# Designing a minibinder for a winged helix-turn-helix domain

The target was a winged helix-turn-helix domain-containing protein from Pseudomonas sp. C2B4, and the binder was an 89-residue minibinder. Every structure and outcome here was computed, and none was measured.

Target sequence: MTNFAEIPLQYPQCWRLDISNRILFDGVNQIHLTSIESVIVKSMLLKEDRVISKAELISSIGRDPDLYRGLQMSLSRLQIKFKKNAGGSHLFRTVRNRGYCLTQTIHINGGAISGGA

Starting design: DEKELTKLYKKIMALDKEMFKAEVNVKDPKEKLKIISEKLKEAKKYYKEFKKVAKDGGFNSKKVKQAIIDIKDVLNEYSELEERLKKQQ

Co-folded model of the target and the binder:
Amino acid sequence: MTNFAEIPLQYPQCWRLDISNRILFDGVNQIHLTSIESVIVKSMLLKEDRVISKAELISSIGRDPDLYRGLQMSLSRLQIKFKKNAGGSHLFRTVRNRGYCLTQTIHINGGAISGGA
Amino acid sequence: DEKELTKLYKKIMALDKEMFKAEVNVKDPKEKLKIISEKLKEAKKYYKEFKKVAKDGGFNSKKVKQAIIDIKDVLNEYSELEERLKKQQ
Repeated sequence: MTNFAEIPLQYPQCWRLDISNRILFDGVNQIHLTSIESVIVKSMLLKEDRVISKAELISSIGRDPDLYRGLQMSLSRLQIKFKKNAGGSHLFRTVRNRGYCLTQTIHINGGAISGGA
Repeated sequence: DEKELTKLYKKIMALDKEMFKAEVNVKDPKEKLKIISEKLKEAKKYYKEFKKVAKDGGFNSKKVKQAIIDIKDVLNEYSELEERLKKQQ
């Protein structure tokens, strides 16, 4: 008697972030990221506990947290672009009272090591 | 004069919204490129006016400098999209 395969109700896709070209891809889909969006994704990915605050994100994109008002729009647009290309899946979620975290598995593409000779 | 800067800023941000809608909703790459190029050209025109009004009126507050950064971000983002779409033609 063979085991029944367990089918997950929801399975996060495995994505690769190409920092140089600012592309997020999973082998089928490619999502172009703006400069700001690329920094947002990278910052969420590299945060030690994977939760990054609003102020930390604003600082990461090189803006003053006291003056910059565009983060919510950038996050909303990034999520919309991702959902359109990933079958409605979310790229990140809000963590109440803490900030944001990724809800997808993302690996940074290994860059070629320069100076191989 | 400060009211004119706000008016121009709002026009650019409205074009930003239109370009985003085209980016995500327009399926035909040729139609998408046409919309993006047209709106980007308008946004660049309003930005030139924004800079002139700011210079002529001596408006250089932190708020105005941040608005310029916001506008440049819009222009750069959609210039990159325009170039990508042109390569796909």

The binder sat on the target through helices 1 and 3. On helix 1, D16 and E23 formed salt bridges with target R77 and K81, respectively. F20 lay against target R77, I80 and K81, V24 touched target K81, and N25 hydrogen-bonded to target K84.

On helix 3, I69 met target R63, while D73 paired with that arginine and touched target I36. E77 rested on target T34, E80 formed a salt bridge with target R22, and R84 lay against target H32 and hydrogen-bonded to it.

## 1. R84→D

As a result of R84→D, predicted affinity fell. The short aspartate gave up arginine's contact and hydrogen bond with target H32 and paired with target R22 instead, while binder E80 gained a hydrogen bond to target S35. These gains apparently did not make up for leaving H32.

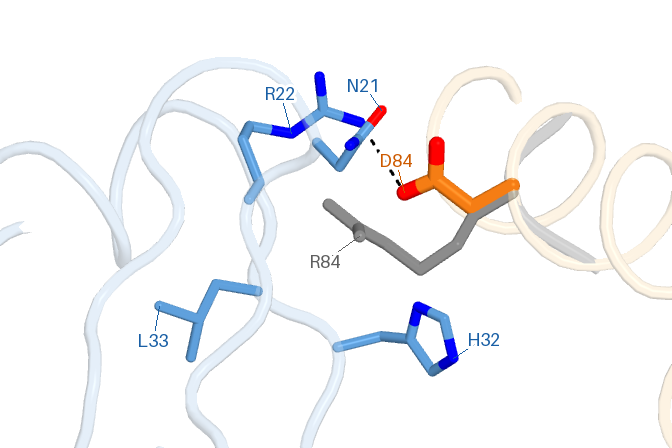
R84→D near target R22 and H32, with the old binder laid onto the new pose, the old side chain gray, the new one orange and target residues blue. Throughout, dashed lines are the polar contacts of just the one model drawn; some don't hold up in repeat predictions, and the text doesn't count them.

## 2. R84→E

Introducing R84→E was predicted to lower binding. Glutamate still reached target H32 but made no hydrogen bond to it, suggesting that touching this strand residue was not enough to replace arginine.

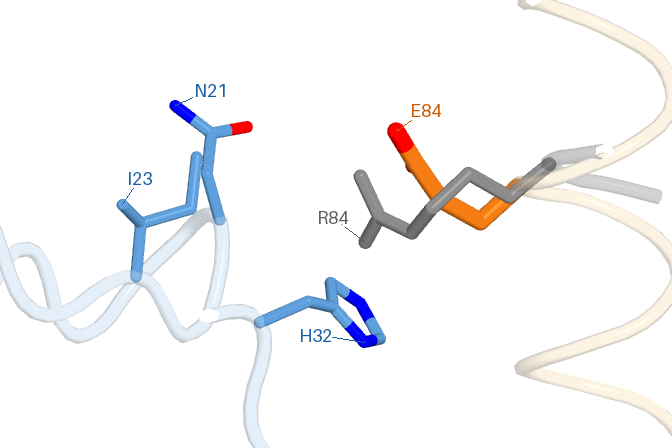
R84→E beside target N21, I23 and H32.

## 3. E80→D and R84→E

The variant with E80→D and R84→E lost predicted affinity. Binder D80 kept the salt bridge to target R22, and E84 again touched target H32 without a hydrogen bond. Binder Q66 gained contact with target R69, and binder Y78 hydrogen-bonded to target R77. Since R84→E had been unfavorable alone, E80→D could not be singled out.

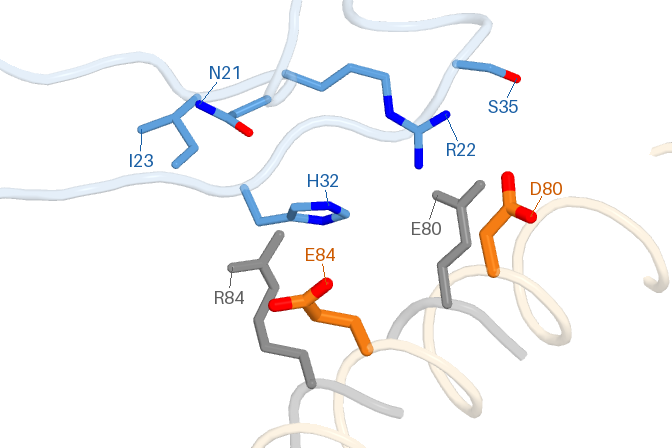
E80→D and R84→E near target R22, H32 and S35.

## 4. V24→E

Predicted binding for V24→E seemed weaker than for the best design so far. Valine on helix 1 had rested against target K81, whereas glutamate only grazed target I80, K81 and K84. The nearby lysines offered opposite charges, but no salt bridge replaced the lost packing.

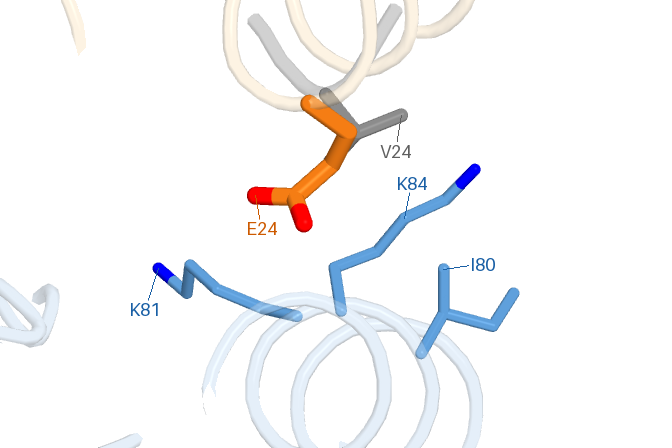
V24→E beside target I80, K81 and K84.

## 5. F20→Y and R84→N

Per the model, F20→Y with R84→N probably lowered affinity greatly. The binder could not be placed reliably, so no new contacts could be read. Tyrosine added a hydroxyl to the ring that had lain on target R77, I80 and K81, while asparagine shortened the partner of target H32. Either change could have been responsible.

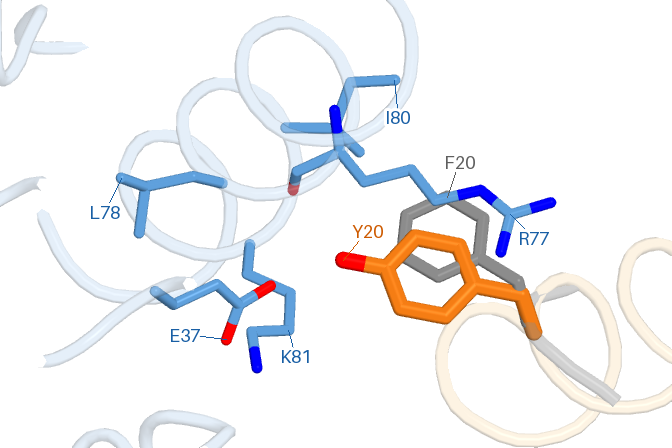
F20→Y near target R77, I80 and K81, with the variant laid onto the earlier design's pose.

## 6. E77→L

The short version for E77→L: likely worse binding. Leucine touched target T34 as glutamate had, and binder V24 gained contact with target K84. The contacts did not explain the decline, though a hydrophobic side chain may have suited this polar loop residue poorly.

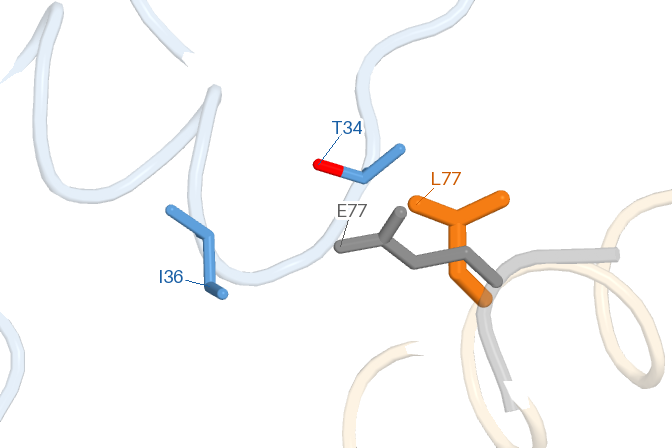
E77→L beside target T34 and I36.

## 7. V24→L and E77→I

With V24→L and E77→I, predicted affinity dropped. The binder took a different pose: L24 left target K81 and only brushed target I61 and G62, while I77 moved from target T34 to I36. The added hydrophobic contact thus came with a rearranged interface, which could not be traced to either mutation alone.

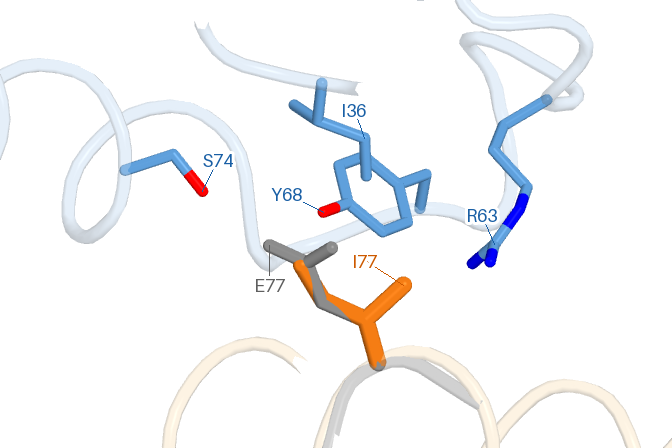
E77→I near target I36, R63 and Y68, with the old binder laid onto the new pose.

## 8. F20→I

Introducing F20→I was expected to lower binding sharply, and no dependable pose emerged. Isoleucine is hydrophobic too, but smaller and branched near the backbone. Phenylalanine's broad, flat ring probably covered target I80 and the carbon chains of target R77 and K81 in a way that isoleucine could not.

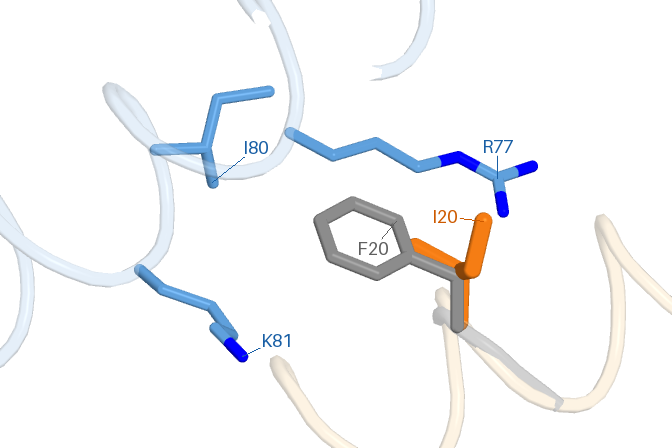
F20→I near target R77, I80 and K81, with the variant laid onto the earlier design's pose.

## 9. D16→W and R84→Q

The variant with D16→W and R84→Q lost much of its predicted affinity, and its placement was uncertain. Tryptophan removed the charge that had paired with target R77, and glutamine replaced the arginine at target H32. With both helices altered, the effects could not be separated.

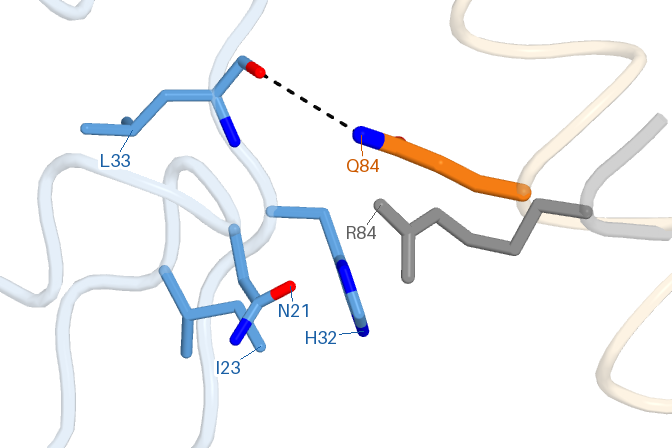
R84→Q near target N21, I23 and H32.

## 10. E77→D

Predicted binding for E77→D seemed stronger than for the best design so far. Aspartate kept the contact with target T34, and binder D70 gained a salt bridge to target R63. The shorter acid may have let helix 3 settle more favorably, while keeping the polarity that leucine lacked. This candidate became the best design so far, and D77 was carried forward.

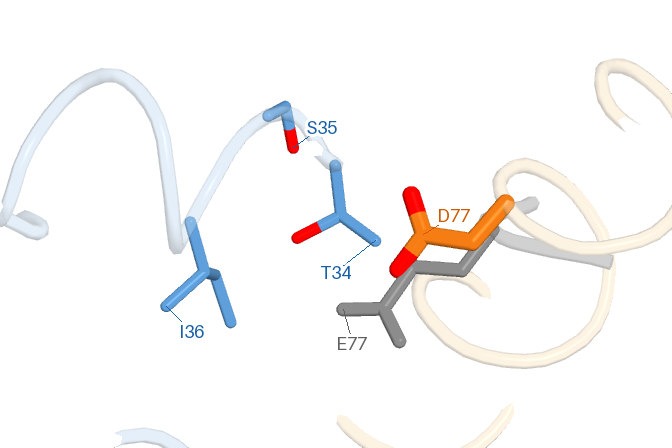
E77→D beside target T34, S35 and I36.

## 11. F20→A and E80→S

Per the model, F20→A with E80→S probably weakened binding greatly, leaving no trustworthy pose. Alanine removed the ring covering target R77 and I80, and serine removed the charge paired with target R22. The result agreed with F20→I, although the serine may have contributed.

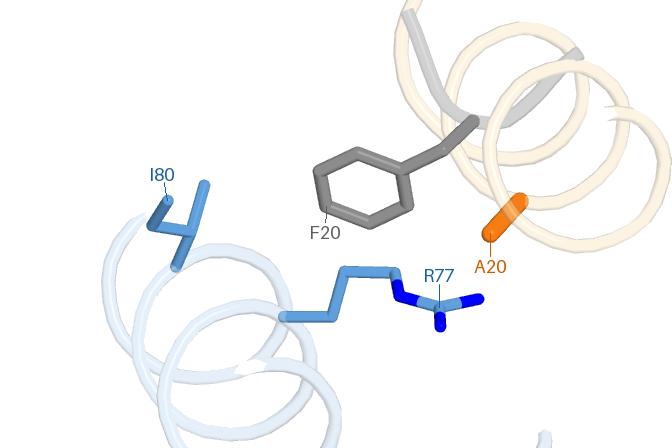
F20→A beside target R77 and I80.

## 12. D16→L and D73→A

The short version for D16→L with D73→A: likely far worse binding. The model found no convincing arrangement for the complex. The binder's aspartates had paired with target R77 and R63, respectively, and neither hydrophobic replacement could form a salt bridge. Which loss mattered more remained unclear.

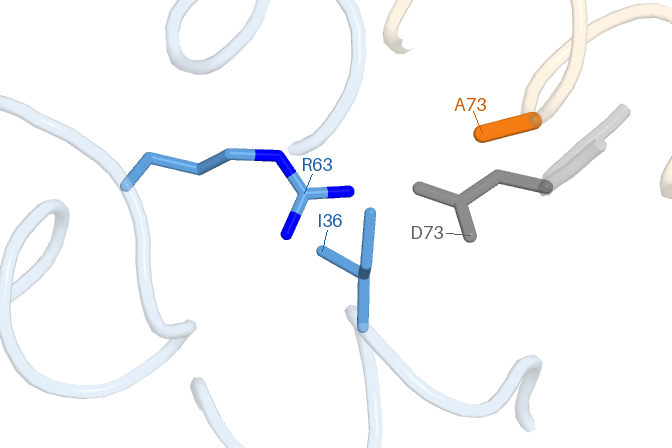
D73→A beside target I36 and R63.

## 13. E23→K

As a result of E23→K, predicted affinity fell steeply, and the pose became unreliable. Glutamate on helix 1 had formed a salt bridge with target K81. Reversing the charge probably turned that attraction into repulsion.

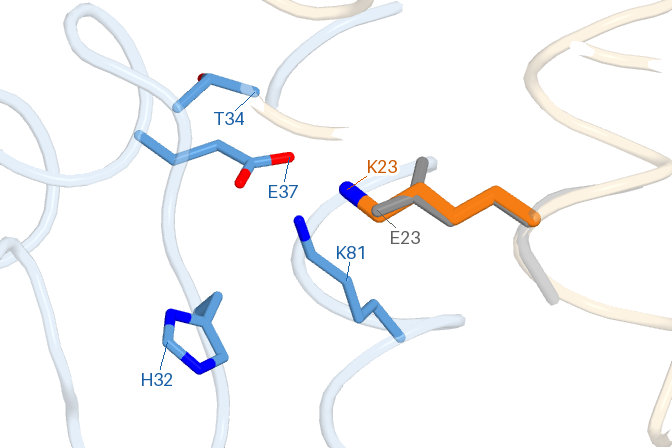
E23→K near target E37 and K81, with the variant laid onto the earlier design's pose.

## 14. E23→M

Introducing E23→M was predicted to lower binding. Methionine lay against target K81 but could not pair with its charge. The decline was milder than with lysine, suggesting that a neutral side chain lost the attraction without adding repulsion.

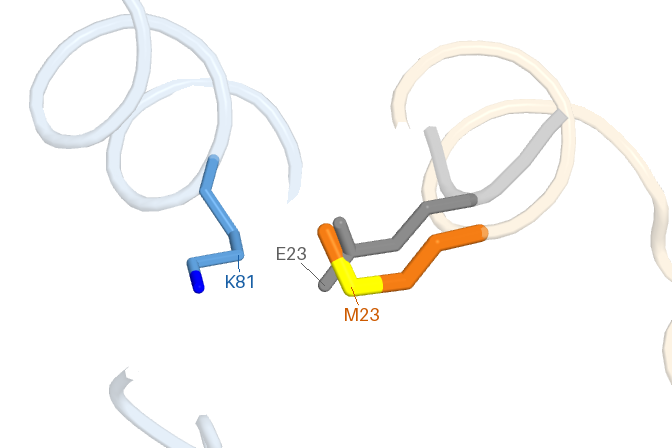
E23→M beside target K81.

## 15. D16→P

The D16→P variant suffered a large loss of predicted affinity. Proline scarcely reached target R77, where aspartate had made a salt bridge. It also lacks the backbone NH needed for helical hydrogen bonding, so distortion of helix 1 may have added to the cost.

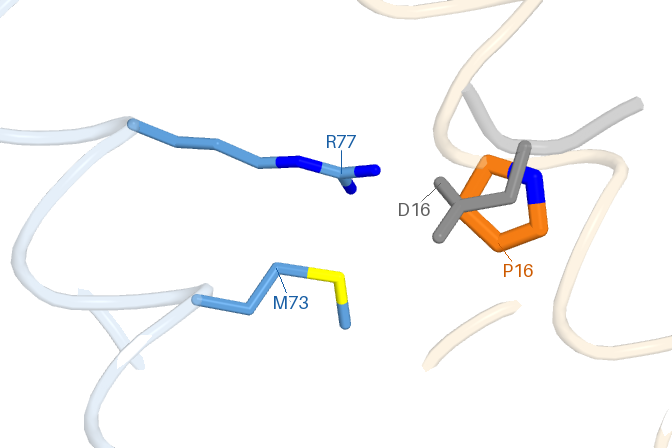
D16→P near target M73 and R77.

## 16. F59→I

Predicted binding for F59→I seemed about level with the best design so far. Neither side chain at this binder loop position made lasting contact with the target, which probably explained the tolerance. Binder F20 regained contact with target K81, while binder D70 lost its salt bridge to target R63. The mutation was not kept.

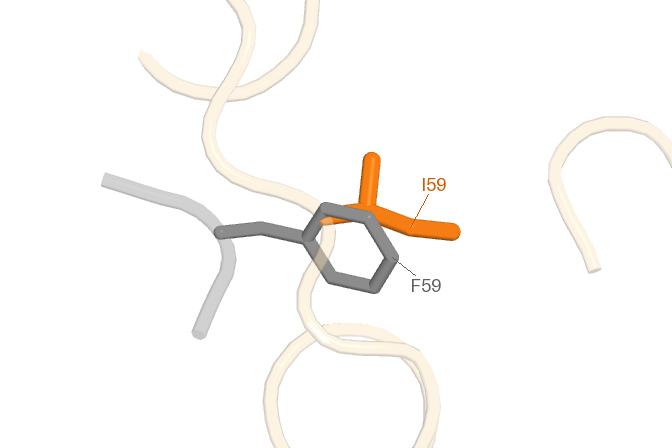
F59→I, with no target residue close enough to be drawn.

## 17. D73→Q and R84→Y

Per the model, D73→Q with R84→Y probably boosted affinity greatly. Binder Q73 rested on target I36 in place of aspartate's salt bridge to target R63. Binder Y84 kept the contact with target H32, added one with I23 and hydrogen-bonded to Q30. Its ring and hydroxyl plausibly suited these strands by supplying both a broad surface and a polar tip.

The pose also shifted. Binder E23 and E80 now lay against target K81 and R22, respectively, and binder Y78 hydrogen-bonded to target R77. Binder K62 drew away from target L67, and binder I69 and D70 lost their hold on target R63. Neither mutation was tried alone, so the gain belonged to the pair, and both were carried forward in the new best design so far.

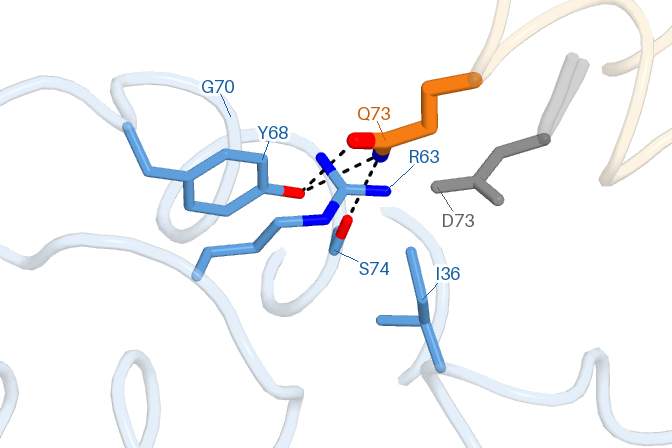
D73→Q near target I36, R63 and Y68.

## 18. K62→Y and E80→D

The short version for K62→Y with E80→D: likely worse binding. On helix 3, tyrosine settled against target L67, which lysine had only skimmed. Binder D80 formed a salt bridge with target R22 but lost glutamate's packing against R22 and S35, along with its hydrogen bonds to the side chain and backbone of S35. The shorter reach was a plausible cause, though the tyrosine's effect was not isolated.

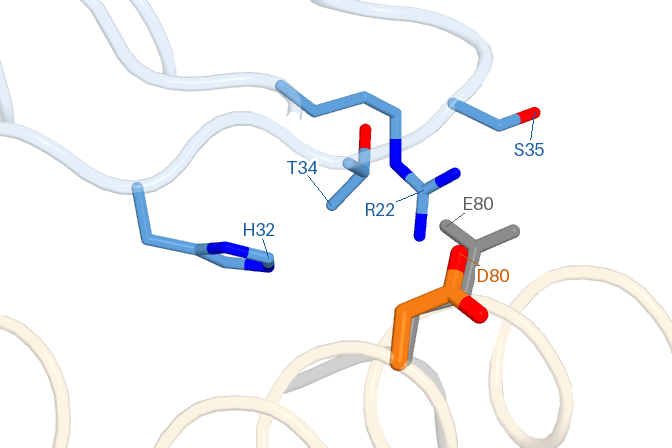
E80→D beside target R22, T34 and S35.

## What this target wants from a binder

The best design overall was candidate 17, carrying D73→Q, E77→D and R84→Y. It had a confidently modelled interface and was predicted to bind far better than the start.

Final design: DEKELTKLYKKIMALDKEMFKAEVNVKDPKEKLKIISEKLKEAKKYYKEFKKVAKDGGFNSKKVKQAIIDIKQVLNDYSELEEYLKKQQ

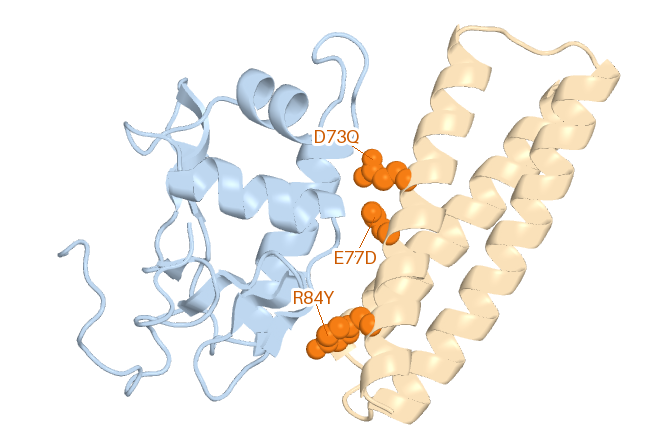
The whole final complex, with the target pale blue, the binder pale orange and the side chains that differ from the start shown as orange spheres.

On binder helix 1, the predictions favored an aromatic ring flanked by acids: F20 over target R77 and I80, with D16 paired to target R77 and E23 to target K81. Valine was preferred at binder position 24, which finally rested on target K84.

On helix 3, they favored a short acid at position 77 against target T34, and retaining glutamate at 80, which reached target R22 and S35. They also favored Q73 against target I36 together with Y84 across target I23, Q30 and H32, even at the cost of the contacts with target R63. Binder Q66, Y78 and L81 met target R69, R77 and H32, respectively, but were never varied.

The predictions argued against proline at binder position 16, isoleucine in place of F20, and losing or especially reversing the charge at 23. They also disfavored glutamate at 24, leucine at 77 and either acid at 84.